Editing a nanobody against the outer-membrane lipoprotein carrier protein

The starting design was a 119-residue nanobody that sat on the outer-membrane lipoprotein carrier protein mainly through CDR3. All structures and binding outcomes here were predicted by computation, and none was measured in an assay.

Target: MKKFLFSLCLLSSTVLASPQSELTERLNQNAGFEAGFTQKVLSPEGDVLMQGEGDVKILRPNLFRWHTQTPDENLLVTDGNTLWYYNPFVEQVTLMGLEKATTQTPFVLLTRNKASDWDNYSVSQNGDAFTVSPKADSAVKSEFIVRIQENGKVTGFSVVEQDGQRSDFDFTKFEAKKPAKDNFTFAIPDGVDIDDQR

Starting nanobody: QVQLVESGGGLVQAGGSLRLSCAASGSIFGIKAMGWYRQAPGKQRELVAAIYSDGSTDYADSVKGRFTISRDNAKNTVYLQMNSLKPGDTAVYYCNLRAKDFYFDVNYWGQGTQVTVSS

The two are predicted to dock like this:
């Protein structure tokens, strides 16, 4: 009789997804979303270096629009093949292939939907916070923290640089929806300098 | 917003010297390089000299031994000492700053300063 009670407890304790599988499942709850965000850039000592705000649109797989409005406007857009980074103040656009861009902009991982997308990372979990650490030989040296609820609501994320500088993004007005695909294209304005790194 | 202000251009006779200055202001993170480019009428903009974050320098072949780039880190200011000037050095000289912006490298440009070398 005592052994059958322990068997019930073991069944209860053996139903745990890995942190990587849980993160993937939560991300896949929604095909896409829109949100506002606030940003803080923190020194390694915890001093606020910069604050900003903007909005984000995501449509899985691999479609991403990130619009920073303050303090300095910029626009990051990908159509799943090309990534555009537009800085209107300097009138410059940078073009990059999506695979190279992923190593430089780890938050593009929010658009991924396959378990294999995480093969080069170690994922740990503390509640709704998932820490995504690149493996030792990765070209990416930044740590990435995603805050995502069981229902797939992304509440924010953080990027921790090798020197300890930290960027914290808090999402506001989160809406699970499929943004129209024309949000994920970019027409290069006349007269901008093009830095094509594809 | 990052801004670059050049000064020190002007008219000089061949064999003379000029010192260009470029001060960078604004919120600047992750400076990779500062330097000078020049553009003569009808020509492409070309690198003159660069100084990198590790202190190493790079010069166009046409100015080696005559021009010296230096930087004052405390002021985010780059200098170009131009000695033994030739009429072929006549151009608009542009300050350039390459820095990290978000997760990308961005090039900032000054408005340019005219250098005219008379024979």
């Amino acid at each position: 009789m005592k052994k059958f009670l322990f068997s019930l407890c073991l069944l209860s304790s053996t139903v745990l997804a890995s942190p990587q599988s849980e993160l993937t499942e939560r991300l896949n709850q929604n095909a896409g979303f829109e949100a506002g965000f606030t940003q803080k850039v923190l020194s390694p000592e915890g001093d606020v270096l910069m604050q900003g705000e903007g909005d984000v649109k995501i449509l899985r797989p691999n479609l991403f629009r990130w619009h920073t409005q303050t303090p300095d406007e910029n626009l990051l857009v990908t159509d799943g093949n090309t990534l555009w980074y537009y800085n209107p103040f300097v009138e410059q656009v940078t073009l990059m292939g999506l695979e190279k861009a992923t190593t430089q902009t780890p938050f593009v991982l929010l658009t991924r939907n396959k378990a294999s997308d995480w093969d080069n990372y170690s994922v740990s979990q503390n509640g709704d916070a998932f820490t995504v650490s690149p493996k030792a030989d990765s070209a990416v040296k930044s740590e990435f923290i995603v805050r995502i609820q069981e229902n797939g609501k992304v509440t924010g994320f953080s990027v921790v640089e090798q020197d300890g500088q930290r960027s914290d993004f808090d999402f506001t007005k989160f809406e699970a929806k499929k943004p129209a695909k024309d949000n994920f294209t970019f027409a290069i304005p006349d007269g901008v300098d093009i830095d094509d790194q594809r | 917003q990052v801004q670059l202000v050049e000064s020190g251009g002007g008219l000089v006779q061949a064999g003379g010297s000029l010192r260009l200055s470029c001060a960078a202001s604004g919120s600047i993170f992750g400076i990779k390089a500062m330097g000078w480019y020049r553009q003569a009428p009808g020509k492409q903009r070309e690198l003159v000299a660069a100084i990198y974050s590790d202190g190493s320098t790079d010069y166009a072949d046409s100015v080696k031994g005559r021009f010296t780039i230096s930087r004052d880190n405390a002021k985010n200011t780059v200098y170009l000492q131009m000695n033994s000037l030739k009429p072929g050095d006549t151009a608009v000289y542009y300050c350039n700053l390459r820095a990290k912006d978000f997760y990308f490298d961005v090039n900032y440009w000054g408005q340019g300063t005219q250098v005219t070398v008379s024979s």

Numbering runs sequentially along each chain, not by an antibody scheme. In CDR3, F102, Y103 and F104 lay against a largely hydrophobic target surface that included W66, L76, L83, M96, F107, V159 and F169. The nanobody's D101 hydrogen-bonded to target Y85, V106 rested on the same tyrosine, and N107 made a backbone hydrogen bond with target Q92. Framework residues Q1 and Q3 leaned on target F89, with Q1 also reaching target D72.

Every edit below was to the nanobody, and each variant was compared with its parent, the best design up to that point.

1. Against the starting design, F102M with F104L likely won on binding. Position 102 kept target W66 and traded F107 and F169 for L76. Position 104 kept target L76, L83 and M96 and traded T105 for A101, while the neighbouring Y103 gained target P106. Slimmer, more flexible hydrophobic side chains may have fitted better than three consecutive rings, though neither edit was tested alone. Both were carried forward.

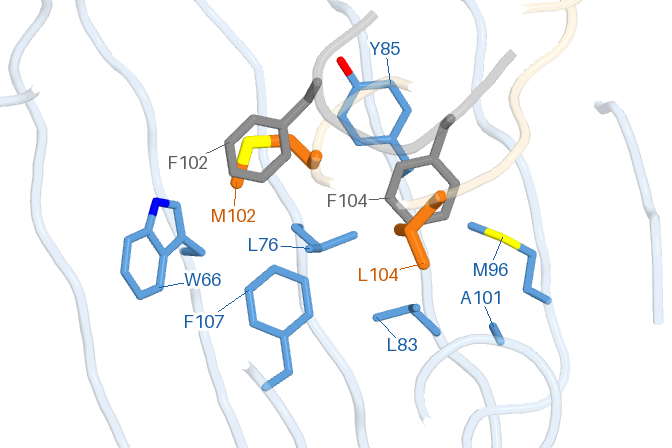
F102M and F104L near target W66, L76, L83 and M96, with old side chains in gray, new ones in orange and target residues in blue. The close-ups each come from a single predicted structure, whose polar contacts are dashed; the description keeps to bonds found in a majority of the models.

2. V106S with N107K appeared severely detrimental to binding. In the parent, V106 had rested on target Y85, but the variant could not be placed reliably, so there were no new contacts to read. Putting a small polar serine against that aromatic ring was a plausible cause, as was the added charge at 107. The parent stayed.

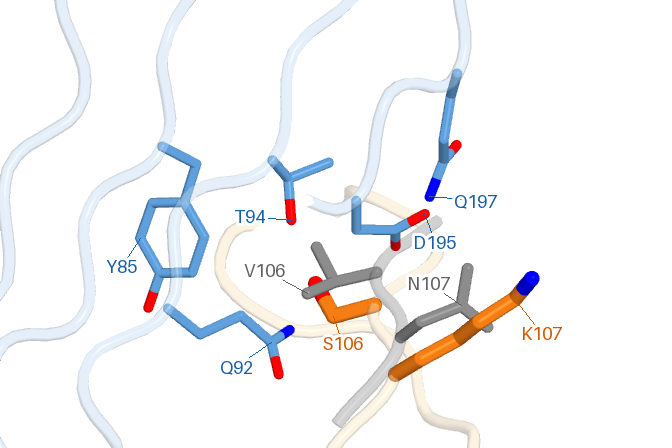
V106S and N107K with target Y85, Q92, T94, D195 and Q197.

3. With F29I, Y103W and D105E, predicted binding held steady. I29 added target V41 and M50 to the L49 contact that F29 had made. The larger W103 kept target F107 but left T105, P106 and V159 for W66, L76, F157 and F169. Position 105 only grazed the target with either acid. The rearranged hydrophobic contacts brought no net gain, and the edits were dropped.

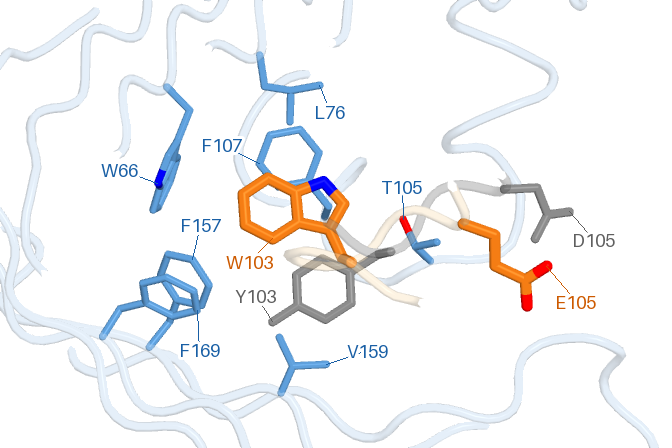
Y103W and D105E with target W66, L76, F107, F157 and F169.

4. Introducing L104D and D105E gave a steep decline in predicted binding, with no dependable pose. L104 had been nestled among target L76, L83, M96 and A101, where a carboxylate would shed water without finding a countercharge. Since D105E had also been part of the tie in variant 3, L104D was the likelier culprit. Neither was kept.

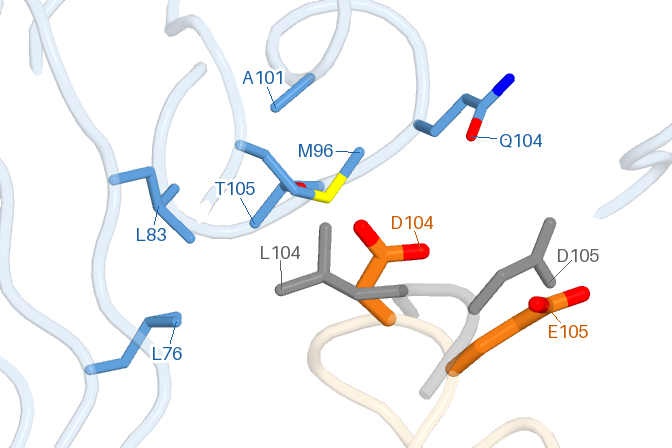
L104D and D105E with target L76, L83, M96 and A101.

5. Against the parent, D101V likely tied on binding. Valine still lay against target Y85 but could not make the aspartate's hydrogen bond, and the nanobody's M102 lost target L76. That hydrogen bond therefore seemed dispensable, at least with a compact replacement. The parent kept D101.

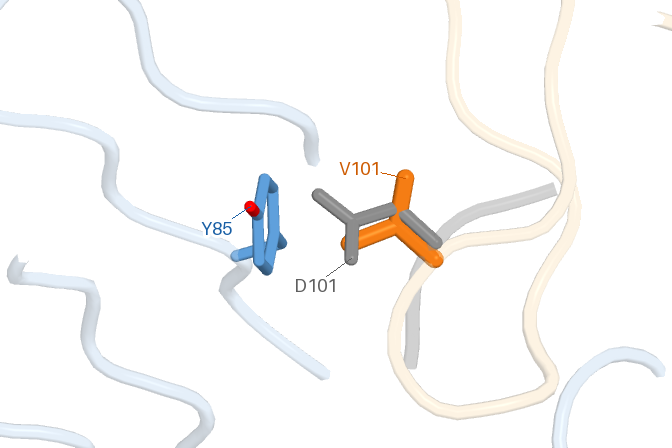
D101V beside target Y85.

6. F29M, G30R and Y108F together appeared beneficial to binding. G30 had made no lasting contact, whereas R30 lay along target E161 and formed a salt bridge with D163, a natural match for an acidic patch. F108 settled against target Y85, which Y108 had only brushed. M29 lightly touched target V41, L49 and Q165, where F29 had rested on L49, and the nanobody's S27 gained hydrogen bonds to target D72. The gain belonged to the set, and all three edits entered the parent.

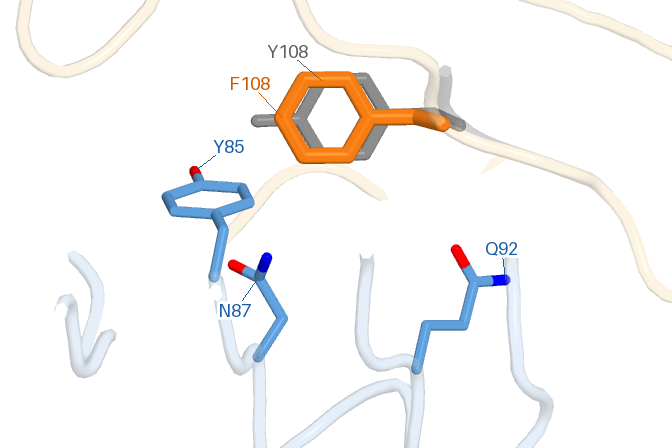
Y108F with target Y85, N87 and Q92.

7. With S27I and D101N, predicted binding stayed about level. I27 gave up the serine's hydrogen bonds to target D72 and lay against P71 instead, perhaps an even exchange. N101 preserved both the packing and the hydrogen bond with target Y85, again suggesting that this position needed no negative charge. The parent was unchanged.

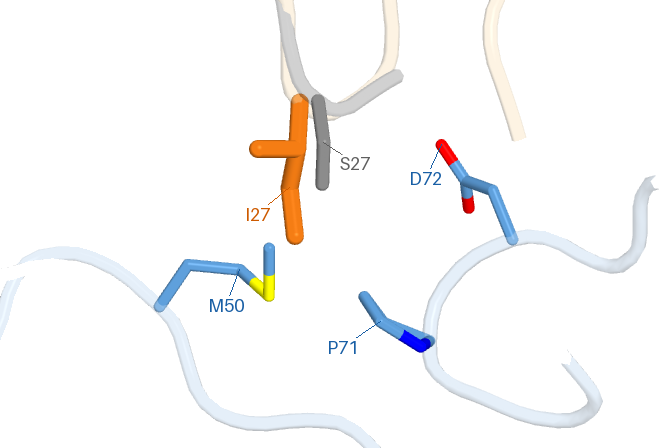
S27I with target M50, P71 and D72.

8. Making G26E and F108Q brought a decline in predicted binding. Q108 lost the ring's contact with target Y85 and only skimmed N87 and Q92. G26 had brushed target D72, but E26 found no steady partner, and S27 next door lost its hydrogen bonds to that aspartate. Either the missing ring or an acid placed near another acid could have been responsible. Both edits were discarded.

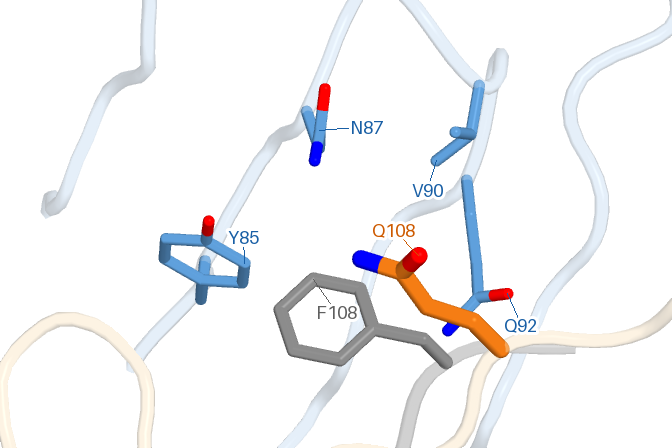
F108Q with target Y85, N87, V90 and Q92.

9. Against the parent, V106I likely won on binding by a wide margin. Isoleucine kept the valine's contact with target Y85 and extended to T94 and M96. Elsewhere, the nanobody's V2 gained target D72, while S27 lost a hydrogen bond to it. One extra carbon on the same beta-branched frame seemed to fill spare room against the target's strands. I106 was carried forward.

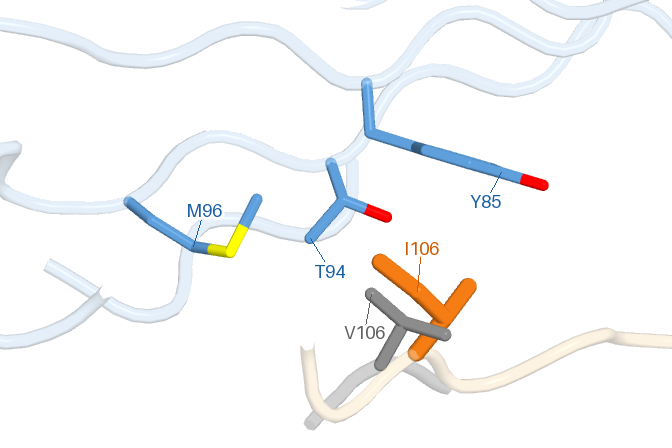
V106I with target Y85, T94 and M96.

10. R30K with L104F appeared strongly detrimental to binding. K30 held the salt bridge to target D163 but lost the arginine's contact with E161. F104 kept all the leucine's partners and added target T102, T105 and F107, so touching more of the target was no guarantee of a gain. The ring may have crowded the site, but the cost could not be divided between the edits. The parent stayed.

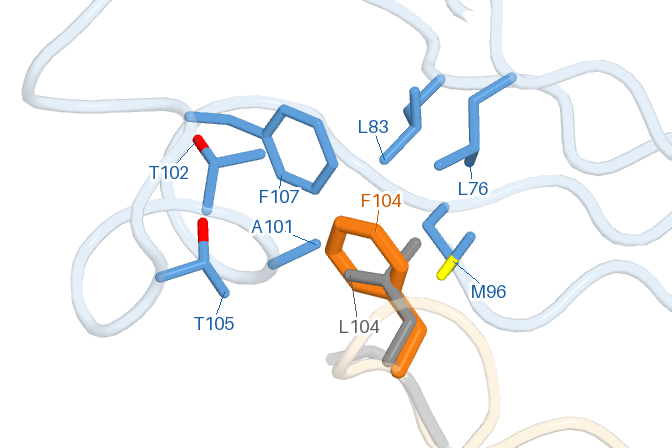
L104F with target L76, L83, M96, A101, T102, T105 and F107.

11. With R30K and D101L, predicted binding deteriorated sharply. K30 again kept target D163 and lost E161, while L101 lost the hydrogen bond to target Y85 and hardly met the ring. The nanobody's K100 gained a salt bridge with target E161 and Y103 a hydrogen bond to target S167, but its first three residues lost contacts with target D72, E73 and V90. R30K had now featured in two large losses, though never alone. Neither edit was kept.

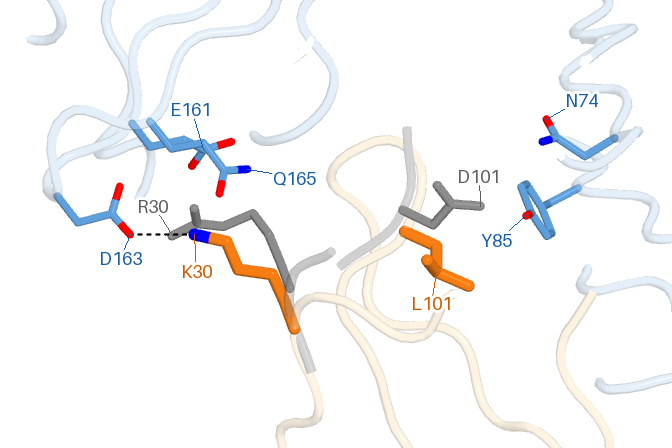
R30K and D101L with target Y85, E161, D163 and Q165.

12. Introducing G26S and N107P led to weaker predicted binding. N107 had only light contacts in this parent, whereas P107 made a backbone hydrogen bond with target Q92 and lay against T94 and Q197. The nanobody's I28 and W109 also gained contacts. However, S26 lost the glycine's light touch on target D72, and the N-terminus again let go of target D72, E73 and V90. Replacing glycine or adding proline restricts the backbone, which may have outweighed the gains. The variant was dropped.

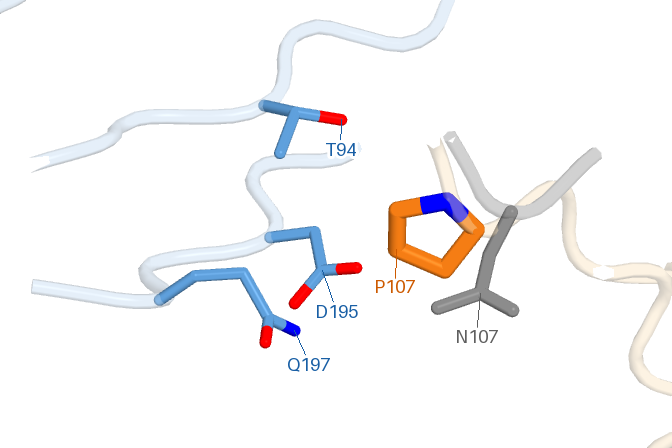
N107P with target T94, D195 and Q197.

13. Against the parent, I106L likely lost on binding, and heavily. Leucine touched the same target residues as isoleucine: Y85, T94 and M96. The nanobody's S27 regained a hydrogen bond to target D72 and V2 lost its contact there, which hardly explained so large a drop. Leucine branches one carbon further from the backbone, so shape or backbone preference may have mattered. I106 stayed.

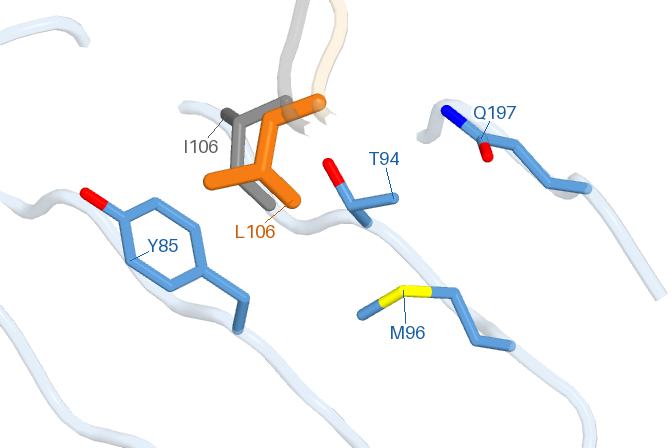
I106L with target Y85, T94, M96 and Q197.

14. S27H with Y103F appeared beneficial to binding. H27 kept the backbone hydrogen bond to target D72, added a side-chain one, and lay against target M50, P71 and D72. F103 kept the tyrosine's partners and also reached target F157, S167 and F169, perhaps because the ring sat deeper without a hydroxyl. The nanobody's M29, R30 and W109 gained contacts, while L104 lost target M96 and I106 lost target T94. The pair shared the credit, and both were carried forward.

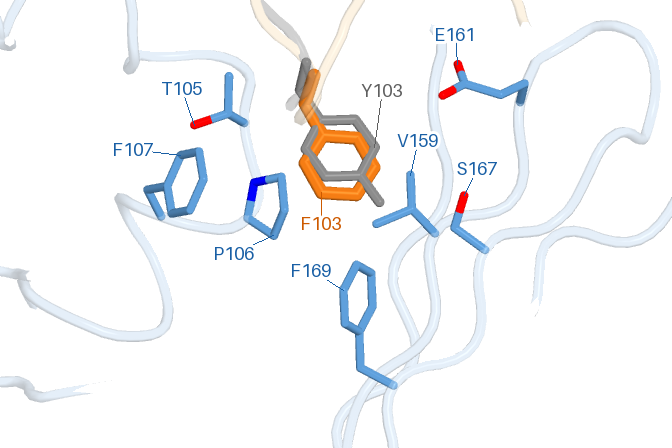
Y103F with target T105, P106, F107, V159, S167 and F169.

15. With M102E and F103Y, predicted binding fell a long way. E102 left target W66 and L76 to hydrogen-bond with T68 and N74. Y103 hydrogen-bonded to target S167 but lost T105, F157 and F169, and the nanobody's N-terminal contacts loosened. Tyrosine had served at 103 in earlier parents, so suspicion fell mainly on the charge at 102, whose hydrogen bonds probably could not repay the lost hydrophobic packing. The parent stayed.

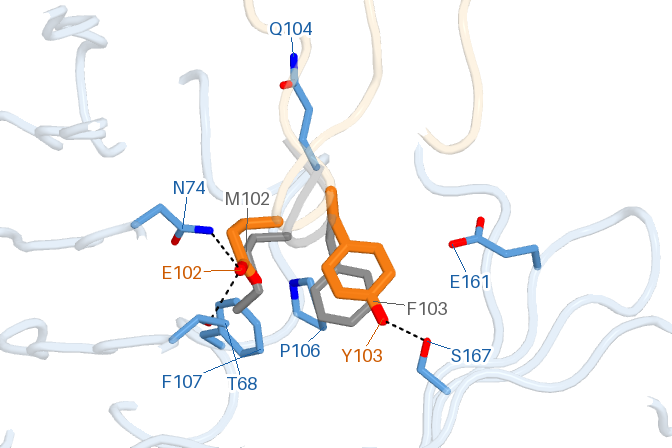
M102E and F103Y with target T68, N74, P106, F107 and S167.

16. Introducing F108L produced a large drop in predicted binding. Leucine lost target Y85 and only grazed N87, V90 and Q92. The nanobody's D101 gained a hydrogen bond to target N74, but Q3, H27 and I106 each lost packing. Hydrophobicity alone seemed insufficient here, and the ring's reach and flat face probably counted. F108 was retained.

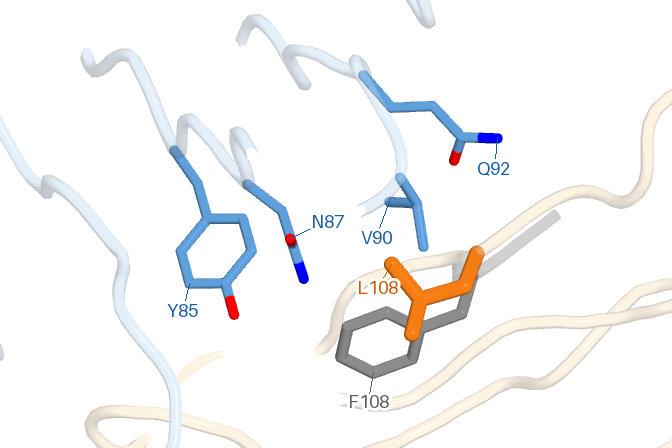
F108L with target Y85, N87, V90 and Q92.

17. Against the parent, R30S likely lost on binding. The short, neutral serine gave up the salt bridge with target D163 and the packing on E161, keeping only a faint touch on Q165. The nanobody's V2 also lost target D72. This lone edit supported the idea that the arginine's length and charge were useful, and R30 stayed.

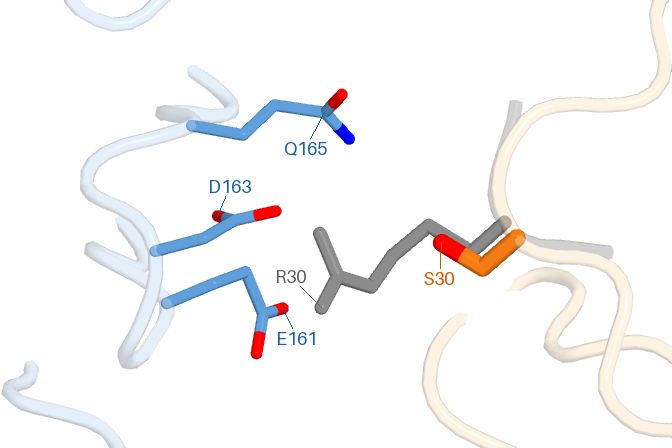
R30S with target E161, D163 and Q165.

18. K100R with D101L appeared highly detrimental to binding. R100 formed a salt bridge with target E161, which K100 had scarcely reached. L101 lay against target Y85 without the hydrogen bond, and the nanobody's F103 shifted toward target L76, losing its packing on T105, P106 and F157. Since valine had been tolerated at 101, the missing hydrogen bond was an unlikely explanation by itself. Leucine's bulk or the new arginine may have displaced the loop. Neither edit was kept.

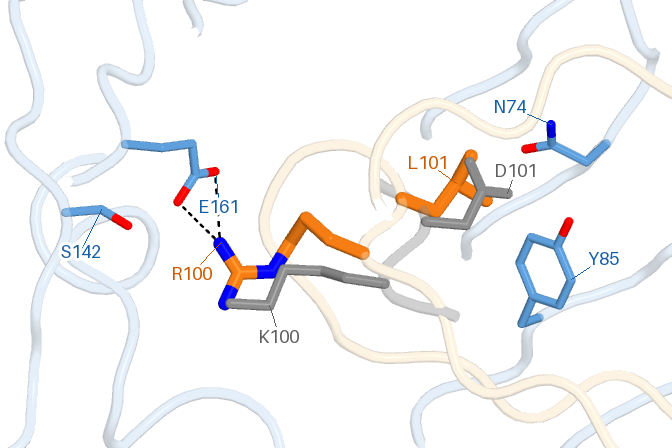
K100R and D101L with target N74, Y85, S142 and E161.

The best design overall was variant 14, predicted to bind far better than the start and with a confidently modelled interface. Relative to the start, it carried S27H, F29M, G30R, F102M, Y103F, F104L, V106I and Y108F.

Final nanobody: QVQLVESGGGLVQAGGSLRLSCAASGHIMRIKAMGWYRQAPGKQRELVAAIYSDGSTDYADSVKGRFTISRDNAKNTVYLQMNSLKPGDTAVYYCNLRAKDMFLDINFWGQGTQVTVSS

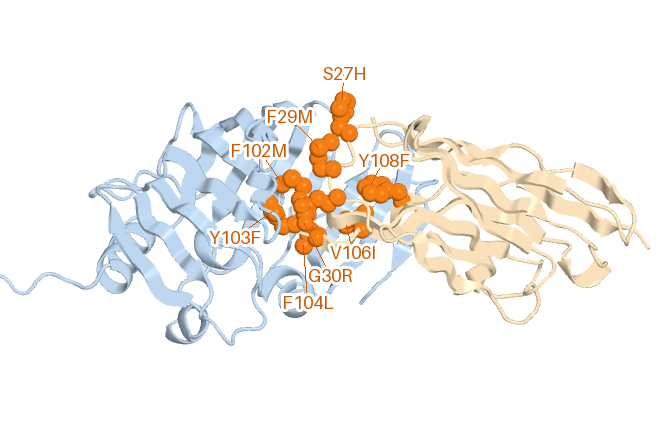
The whole final complex, with the target in pale blue, the nanobody in pale orange and side chains that differ from the start as orange spheres.

For this target, the predictions favored a hydrophobic CDR3 with closely fitted shapes. They favored methionine at 102 against target W66 and L76, phenylalanine at 103 among target F107, F157, V159 and F169, and leucine at 104 against target L76, L83 and A101, although all three arrived through paired edits. The clearest single-edit evidence lay around target Y85, where isoleucine at 106 far outdid both valine and leucine, and phenylalanine at 108 far outdid leucine. Position 101 was more forgiving, accepting aspartate, asparagine or valine.

Around that core, the predictions favored arginine at 30 facing target E161 and D163, histidine at 27 beside target P71 and D72, and a hydrophobic residue at 29 near target V41, L49 and M50. Loss of the nanobody's N-terminal contacts accompanied several declines, so those looked worth preserving. The things to avoid were acids at 102 or 104 and leucine at 106 or 108. Lysine at 30, leucine at 101 and replacements for G26 were also suspect, though they were only tried alongside other edits. Extra hydrogen bonds and salt bridges did not rescue predicted binding when the packing around them was disturbed.